# Antibody Fv mutations against a HigA family antidote

The target was an addiction module HigA family antidote: MKKFKPEHPGKFLERELKRFQLPKKPTAENLQIARTTLYRIIDGELDVTVELALKLEAAFGYPADHWLSLQLEYDLWKARKSANVTGIRRMVPEQIQAEFAML

Starting Fv, with the heavy and light chains each numbered sequentially: VH: EVQLVQSGAEVKKPGESLNISCKASGYTYTFFYIAWVRQLPGKGLEWMGIIFMSSGGKRYSPSFQGQVTISADKSISTAYLQWRSLKASDSAVYYCARVPLQYLAFDLWGRGTLVTVSS VL: QSVLTQPPSVSGAPGQRVTISCAGSSSNTGGLSDVYWYQQLPGTAPKLLIYGNNNRPSGVPDRFSGSKSGTSASLAITGLQAEDEADYYCQSLDNKSPLIYVFGTGTKVTVL

Modelled complex:
Amino acid sequence: MKKFKPEHPGKFLERELKRFQLPKKPTAENLQIARTTLYRIIDGELDVTVELALKLEAAFGYPADHWLSLQLEYDLWKARKSANVTGIRRMVPEQIQAEFAML
Amino acid sequence: EVQLVQSGAEVKKPGESLNISCKASGYTYTFFYIAWVRQLPGKGLEWMGIIFMSSGGKRYSPSFQGQVTISADKSISTAYLQWRSLKASDSAVYYCARVPLQYLAFDLWGRGTLVTVSS
Amino acid sequence: QSVLTQPPSVSGAPGQRVTISCAGSSSNTGGLSDVYWYQQLPGTAPKLLIYGNNNRPSGVPDRFSGSKSGTSASLAITGLQAEDEADYYCQSLDNKSPLIYVFGTGTKVTVL
Repeated sequence: MKKFKPEHPGKFLERELKRFQLPKKPTAENLQIARTTLYRIIDGELDVTVELALKLEAAFGYPADHWLSLQLEYDLWKARKSANVTGIRRMVPEQIQAEFAML
Repeated sequence: EVQLVQSGAEVKKPGESLNISCKASGYTYTFFYIAWVRQLPGKGLEWMGIIFMSSGGKRYSPSFQGQVTISADKSISTAYLQWRSLKASDSAVYYCARVPLQYLAFDLWGRGTLVTVSS
Repeated sequence: QSVLTQPPSVSGAPGQRVTISCAGSSSNTGGLSDVYWYQQLPGTAPKLLIYGNNNRPSGVPDRFSGSKSGTSASLAITGLQAEDEADYYCQSLDNKSPLIYVFGTGTKVTVL
């Protein structure tokens, strides 16, 4: 099965706020962040940091590494779309290829 | 490519312990949960619990809390479902499923482990 | 104790449309949240058909569709085919706790 397109963790957060019927202002107050910070996270303009992931774990019960993993997957997906690694030489020996797996 | 490989069928007696496994096999470097699902003979699907493979964080269905233990060994990408003392009513097929973080769907299923508990 | 109620069976002739309802209890979950649907062919493991109420994963034919309204959800199968004869389960997340799931009672679809 093909992997889902990665979304910014702010979209997951927005769905959970809707699911739990939690308004944004009281949520930002409980997370001890500015409302504008919360809106920007939801809109994908700010990253979920380690510090915020711990607050989200405390508030919503998903582990901090759930939130950070969403951020990592989104960041890699976005960067791989535009990354240019042409001209970066392999500086370590290639791994022995699948020939051993075929034996 | 990516599969969930479950341990083989088990025939046990009431009172015996059991540990069945679910190994994520193939190329994977993504984060995910493993969920466990019971299907009694001729019956529907019952969610038992879920575990995050990286941290070991877990949740149980209220119906199964205290009845089984879910655990993981992330070094070998394997989740476990364990009983201390089996009952005849535990005879069932047990599925594991992969649960990606984004939409929390059970998007990949193991083939199931048949557990038969008889005296 | 959350329960998702489905009809025990539905049937239709080839080419027809069938629907499967999935009703939640508002007393335990505050209504349905995200709804998932699974197909279980005889003797096999379940397979994901619908996630997030109405989304199809790649490889699921567009004749399968999901919808949700209030405490109720529905799976529709149009252009019914013999291969659609299976058991179908809805599943929902709890509205009050992270990562708490409940399955529906299941519906057998028979193709006449």

Every structure and every change in binding described here was predicted by computation, and none was measured.

## Round 1: heavy F31→N

Heavy F31, in CDR-H1, lay against S69 and L72 on a target helix. With asparagine there, computed binding went up, and the mutant became the incumbent.

N31 kept the contact with S69 but not L72, and the heavy L101 backbone gained a hydrogen bond to target H66. A small amide probably suited this partly polar surface better than a phenyl ring.

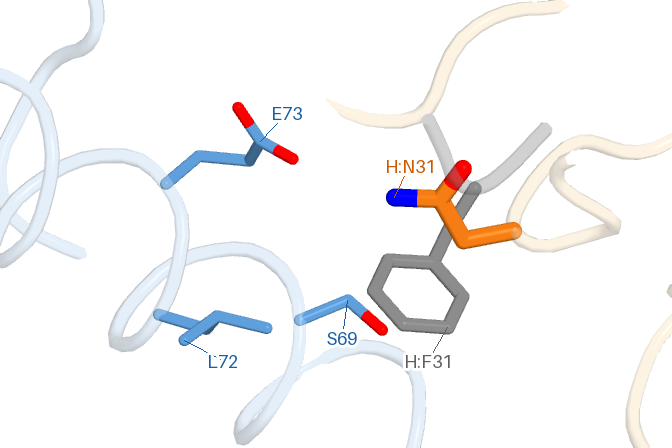
Heavy F31→N beside target S69, L72 and E73, with the old side chain in gray, the new one in orange and target residues in blue. Each close-up shows one of several predicted models, with close polar atoms joined by dashes; a bond that most other predictions lack is treated as absent in the text.

## Round 2: light L32→I

Light L32, in CDR-L1, had no consistent contact with the target. The swap left predicted binding about the same and was not kept.

Isoleucine made no steady contact either, so the target presumably had little way to distinguish the two isomers.

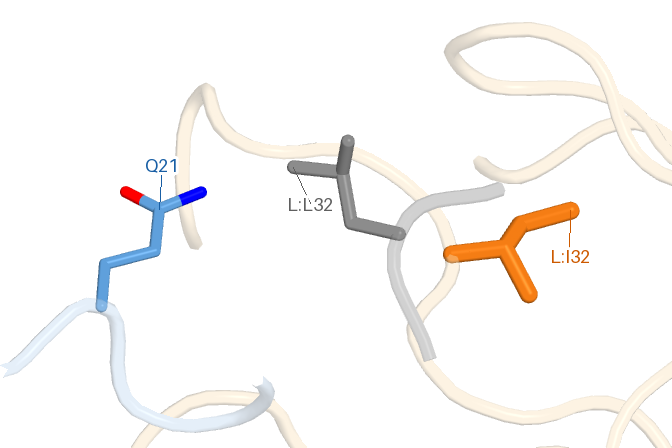
Light L32→I, shown with target Q21.

## Round 3: heavy Y29→F + heavy G57→F

Neither heavy Y29 in CDR-H1 nor heavy G57 in CDR-H2 touched the target steadily. The double mutant was predicted to bind more tightly, and both mutations were carried forward.

F29 still made no lasting contact, while F57 rested against target P63. Elsewhere, heavy P100 met target F4, heavy Y103 leaned on target E7, and the light S97 backbone hydrogen-bonded to target R19. Aromatic rings stack well on proline, making F57 a plausible source of the gain, but neither mutation was tested alone.

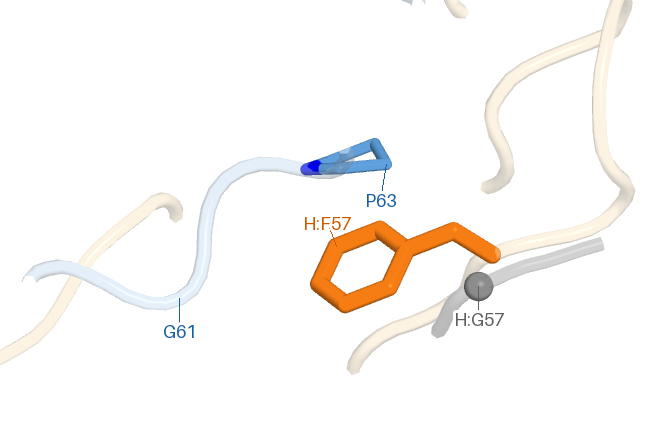
Heavy G57→F with target G61 and P63.

## Round 4: heavy Y33→N

Heavy Y33, in CDR-H1, both pressed against target H66 and hydrogen-bonded to it. Computed binding fell sharply with the mutation, and the tyrosine stayed.

The mutant could not be placed on the target with confidence, so its contacts were unknown. Asparagine can form hydrogen bonds, but it likely lacked the reach and flat surface that tyrosine offered the histidine.

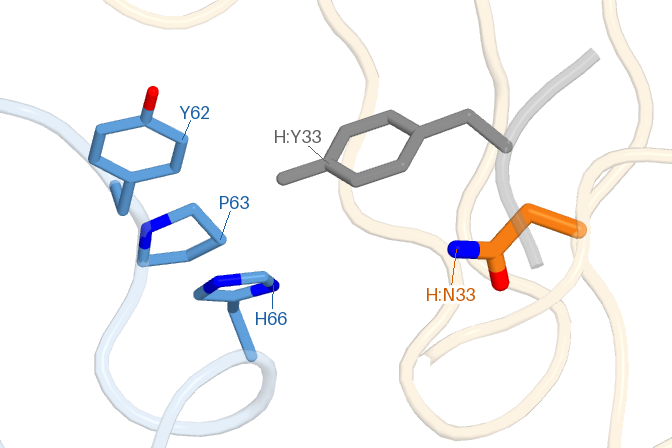
Heavy Y33→N with target Y62, P63 and H66.

## Round 5: heavy S55→R + heavy L101→H

Heavy S55, in CDR-H2, only grazed target P63 and D65. Heavy L101, in CDR-H3, lay against target H66 and L70 and bonded to H66 through its backbone. The pair was predicted to impair binding and was dropped.

R55 formed a salt bridge with target D65, while H101 shifted to target S69 and E73, hydrogen-bonding to the latter. The leucine's contacts disappeared, as did the packing of heavy Y33 against H66. The new polar interactions may not have repaid that lost packing, although either mutation could have been responsible.

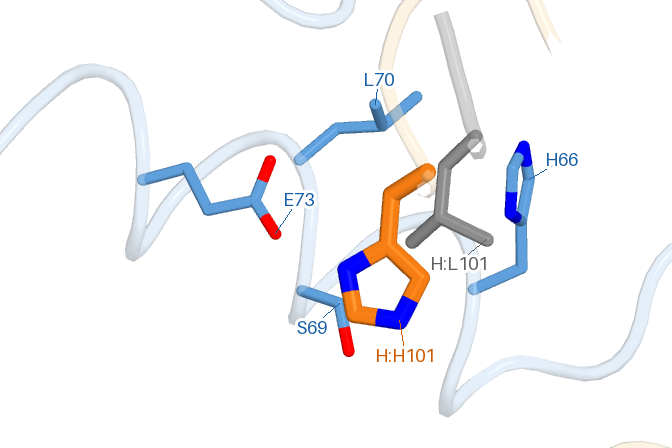
Heavy L101→H with target H66, S69, L70 and E73.

## Round 6: light P98→V

Light P98, in CDR-L3, sat against target G61 and Y62. The predicted effect of valine was neutral, leaving the incumbent in place.

V98 held both contacts and also reached target F20. A compact nonpolar side chain seemed sufficient here, with or without the proline ring.

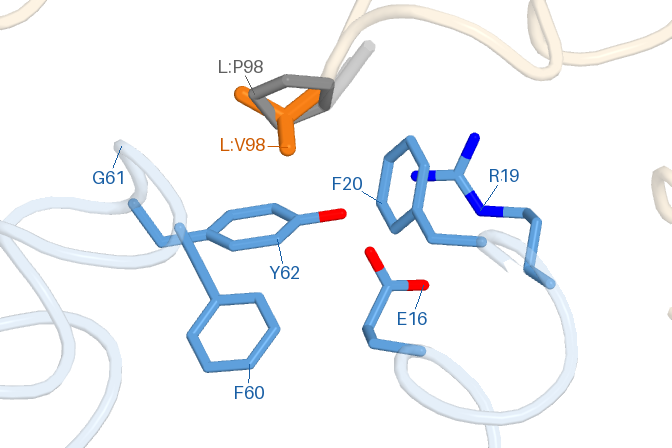
Light P98→V among target E16, R19, F20, F60, G61 and Y62.

## Round 7: light P57→E + light L99→V

Light P57, in CDR-L2, had no stable target contact in the incumbent, and light L99, in CDR-L3, leaned on target Y62. Together the mutations gave a predicted loss, and neither was retained.

E57 made a salt bridge with target K3. V99 still touched Y62, but neighboring light P98 lost target G61. The shorter valine may have supported the loop less well, though its effect could not be separated from the glutamate's.

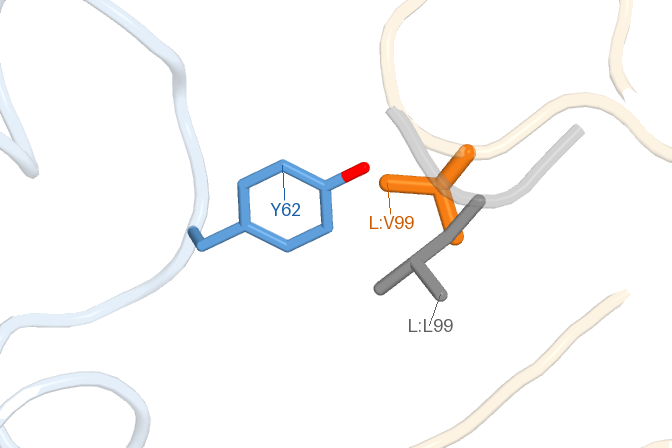
Light L99→V beside target Y62.

## Round 8: light L93→R

Light L93, in CDR-L3, rested against target R19. Computed binding hardly moved with arginine, so the incumbent stood.

R93 gained a salt bridge to target E16 and a hydrogen bond to target Y62. It also remained against R19, putting like charges close together. Attraction and repulsion may have roughly canceled on this patch of mixed charge.

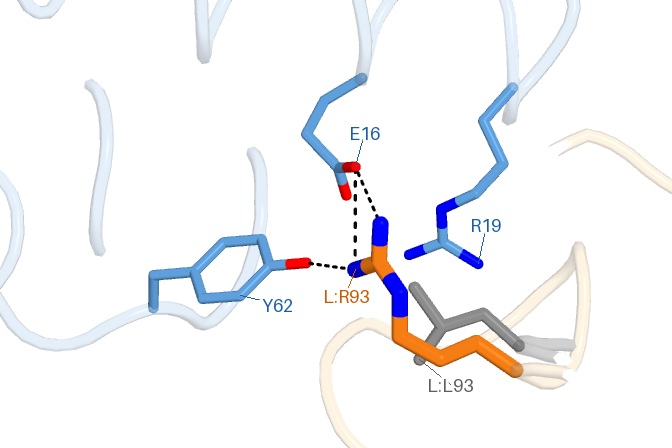
Light L93→R with target E16, R19 and Y62.

## Round 9: light S97→G

Light S97, in CDR-L3, hydrogen-bonded to target R19 through its backbone. Removing the side chain made no appreciable difference to predicted binding, and the mutation was set aside.

G97 only brushed target R19 and F20, and nearby light N95 traded R19 for F20. The backbone bond apparently contributed little.

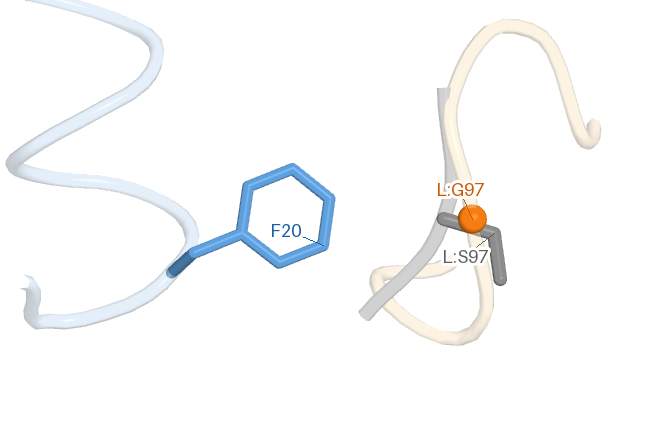
Light S97→G near target F20.

## Round 10: heavy N31→Y + heavy F57→L

In the incumbent, heavy N31 hydrogen-bonded to target E73, and heavy F57 lay against target P63. This variant was predicted to bind more weakly and was not adopted.

Y31 touched target S69 without the E73 bond, while L57 stayed on P63. The result fitted the suggestion from round 1 that asparagine suited position 31 better than an aromatic ring, but leucine might also have covered the proline less well.

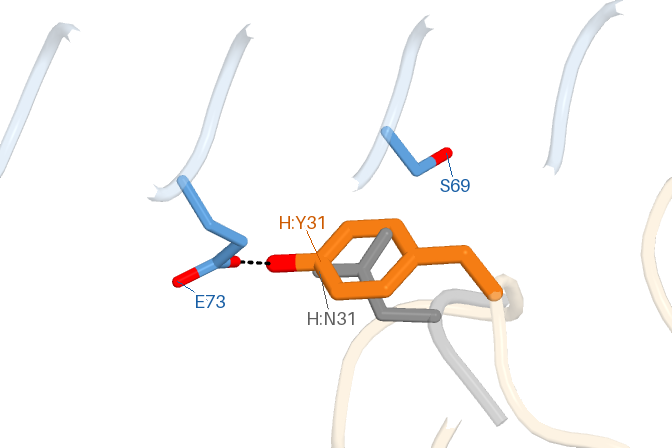
Heavy N31→Y with target S69 and E73.

## Round 11: heavy L101→N

Heavy L101 contacted target H66 and L70, with a backbone hydrogen bond to H66. With this mutation alone, computed binding went down, so leucine remained.

N101 still touched both residues and hydrogen-bonded to target S69 and the H66 backbone. However, heavy Y103 lost its hold on target E7 and R15. As with histidine in round 5, new hydrogen bonds came without a predicted benefit. A nonpolar side chain probably suited L70 better and helped position the rest of CDR-H3.

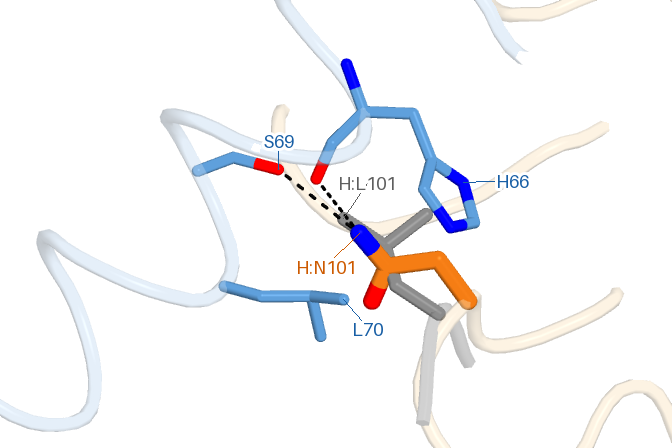
Heavy L101→N with target H66, S69 and L70.

## Round 12: light N95→S

Light N95, in CDR-L3, lay alongside target R19. The serine variant was predicted to bind about as well and did not replace the incumbent.

S95 made only glancing contact with target R19 and F20, suggesting that the asparagine's contact had been dispensable.

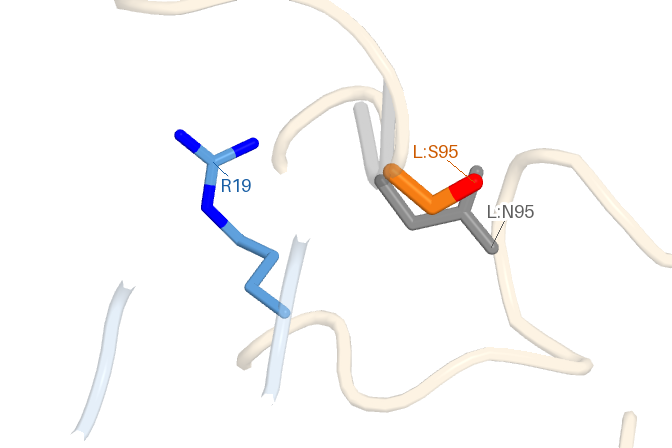
Light N95→S beside target R19.

## Round 13: light L99→K

Light L99 sat against the ring of target Y62. Lysine brought a large predicted loss and was discarded.

K99 still touched Y62, and light P98 moved from target G61 toward F20, changes too modest to explain so large a drop. One possibility was the cost of partly burying a charge in a nonpolar patch. Round 7, where valine accompanied a smaller predicted loss, was also consistent with a preference for leucine.

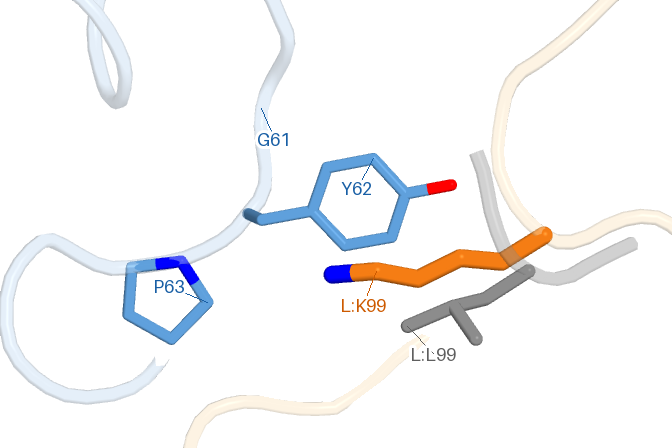
Light L99→K with target G61, Y62 and P63.

## Round 14: light S97→R

Light S97, with its backbone hydrogen bond to target R19, was this time replaced by a long, charged residue. Predicted binding was essentially unchanged, and serine stayed.

R97 merely skimmed target R19 and F20. Since glycine and arginine were both tolerated, this side chain probably had little role in the interface.

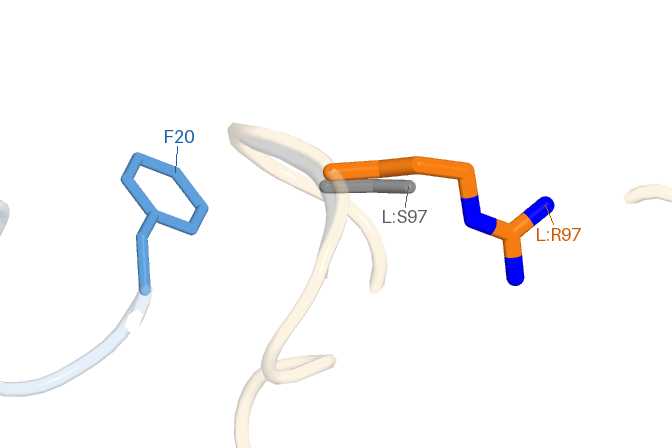
Light S97→R near target F20.

## Round 15: heavy P100→D

Heavy P100, in CDR-H3, touched F4 in the target's N-terminal loop. The mutation was predicted to improve binding and entered the incumbent.

D100 stayed against F4. Heavy Q102 gained contact with target L70 and light L48 with target M1, while light S97 lost its bond to target R19. The aspartate formed no salt bridge, so its own contacts did not explain the gain. Removing the proline may have let CDR-H3 settle more closely onto the target.

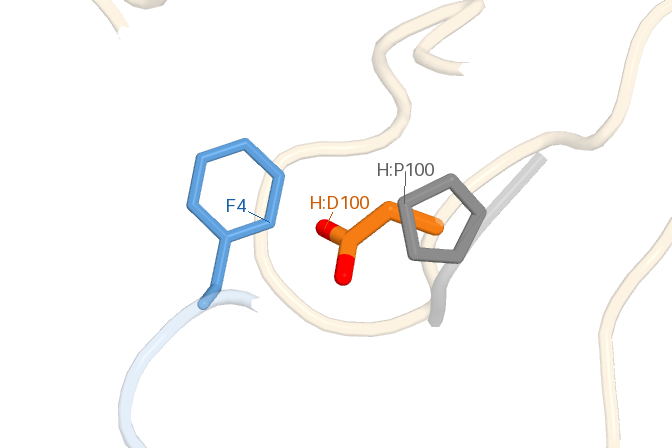
Heavy P100→D beside target F4.

## The final design

The best design carried heavy Y29→F + F31→N + G57→F + P100→D, with the light chain unchanged. It was predicted to bind much more tightly than the starting Fv, and its interface was modeled with confidence.

Final sequence: VH: EVQLVQSGAEVKKPGESLNISCKASGYTFTNFYIAWVRQLPGKGLEWMGIIFMSSGFKRYSPSFQGQVTISADKSISTAYLQWRSLKASDSAVYYCARVDLQYLAFDLWGRGTLVTVSS VL: QSVLTQPPSVSGAPGQRVTISCAGSSSNTGGLSDVYWYQQLPGTAPKLLIYGNNNRPSGVPDRFSGSKSGTSASLAITGLQAEDEADYYCQSLDNKSPLIYVFGTGTKVTVL

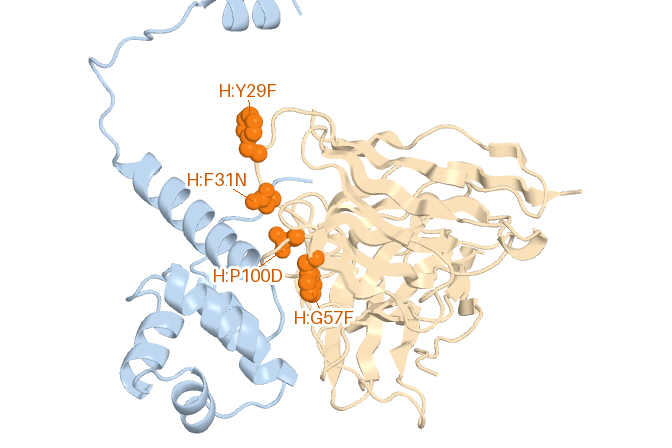
The final complex, with the target in pale blue, the Fv in pale orange and the side chains that differ from the start as orange spheres.

## What the predictions favored against this target

The predictions favored aromatic and nonpolar side chains over the target surface from Y62 to L70. The clearest cases were tyrosine at heavy 33 against H66, leucine at heavy 101 against H66 and L70, and leucine at light 99 against Y62. Phenylalanine at heavy 57, over P63, also featured, though it was never tested alone. Asparagine was preferred to phenylalanine at heavy 31, and aspartate to proline at heavy 100.

Other positions anchored the modeled interface but were never mutated. Heavy F52 covered target P63, D65 and H66, and heavy S54 hydrogen-bonded to D65. Heavy Q102 and Y103 supplied hydrogen bonds and packing around target F4 to E7 and R15, while heavy L104 met target F12 and Y62.

Light 32, 93, 95, 97 and 98 tolerated the substitutions tried without a predicted gain. The changes to avoid, according to the predictions, were a small polar residue at heavy 33, a charge at light 99 and polar replacements at heavy 101. No variant whose mutation added a salt bridge improved computed binding, so preserving the existing packing looked more useful than reaching for the target's charges.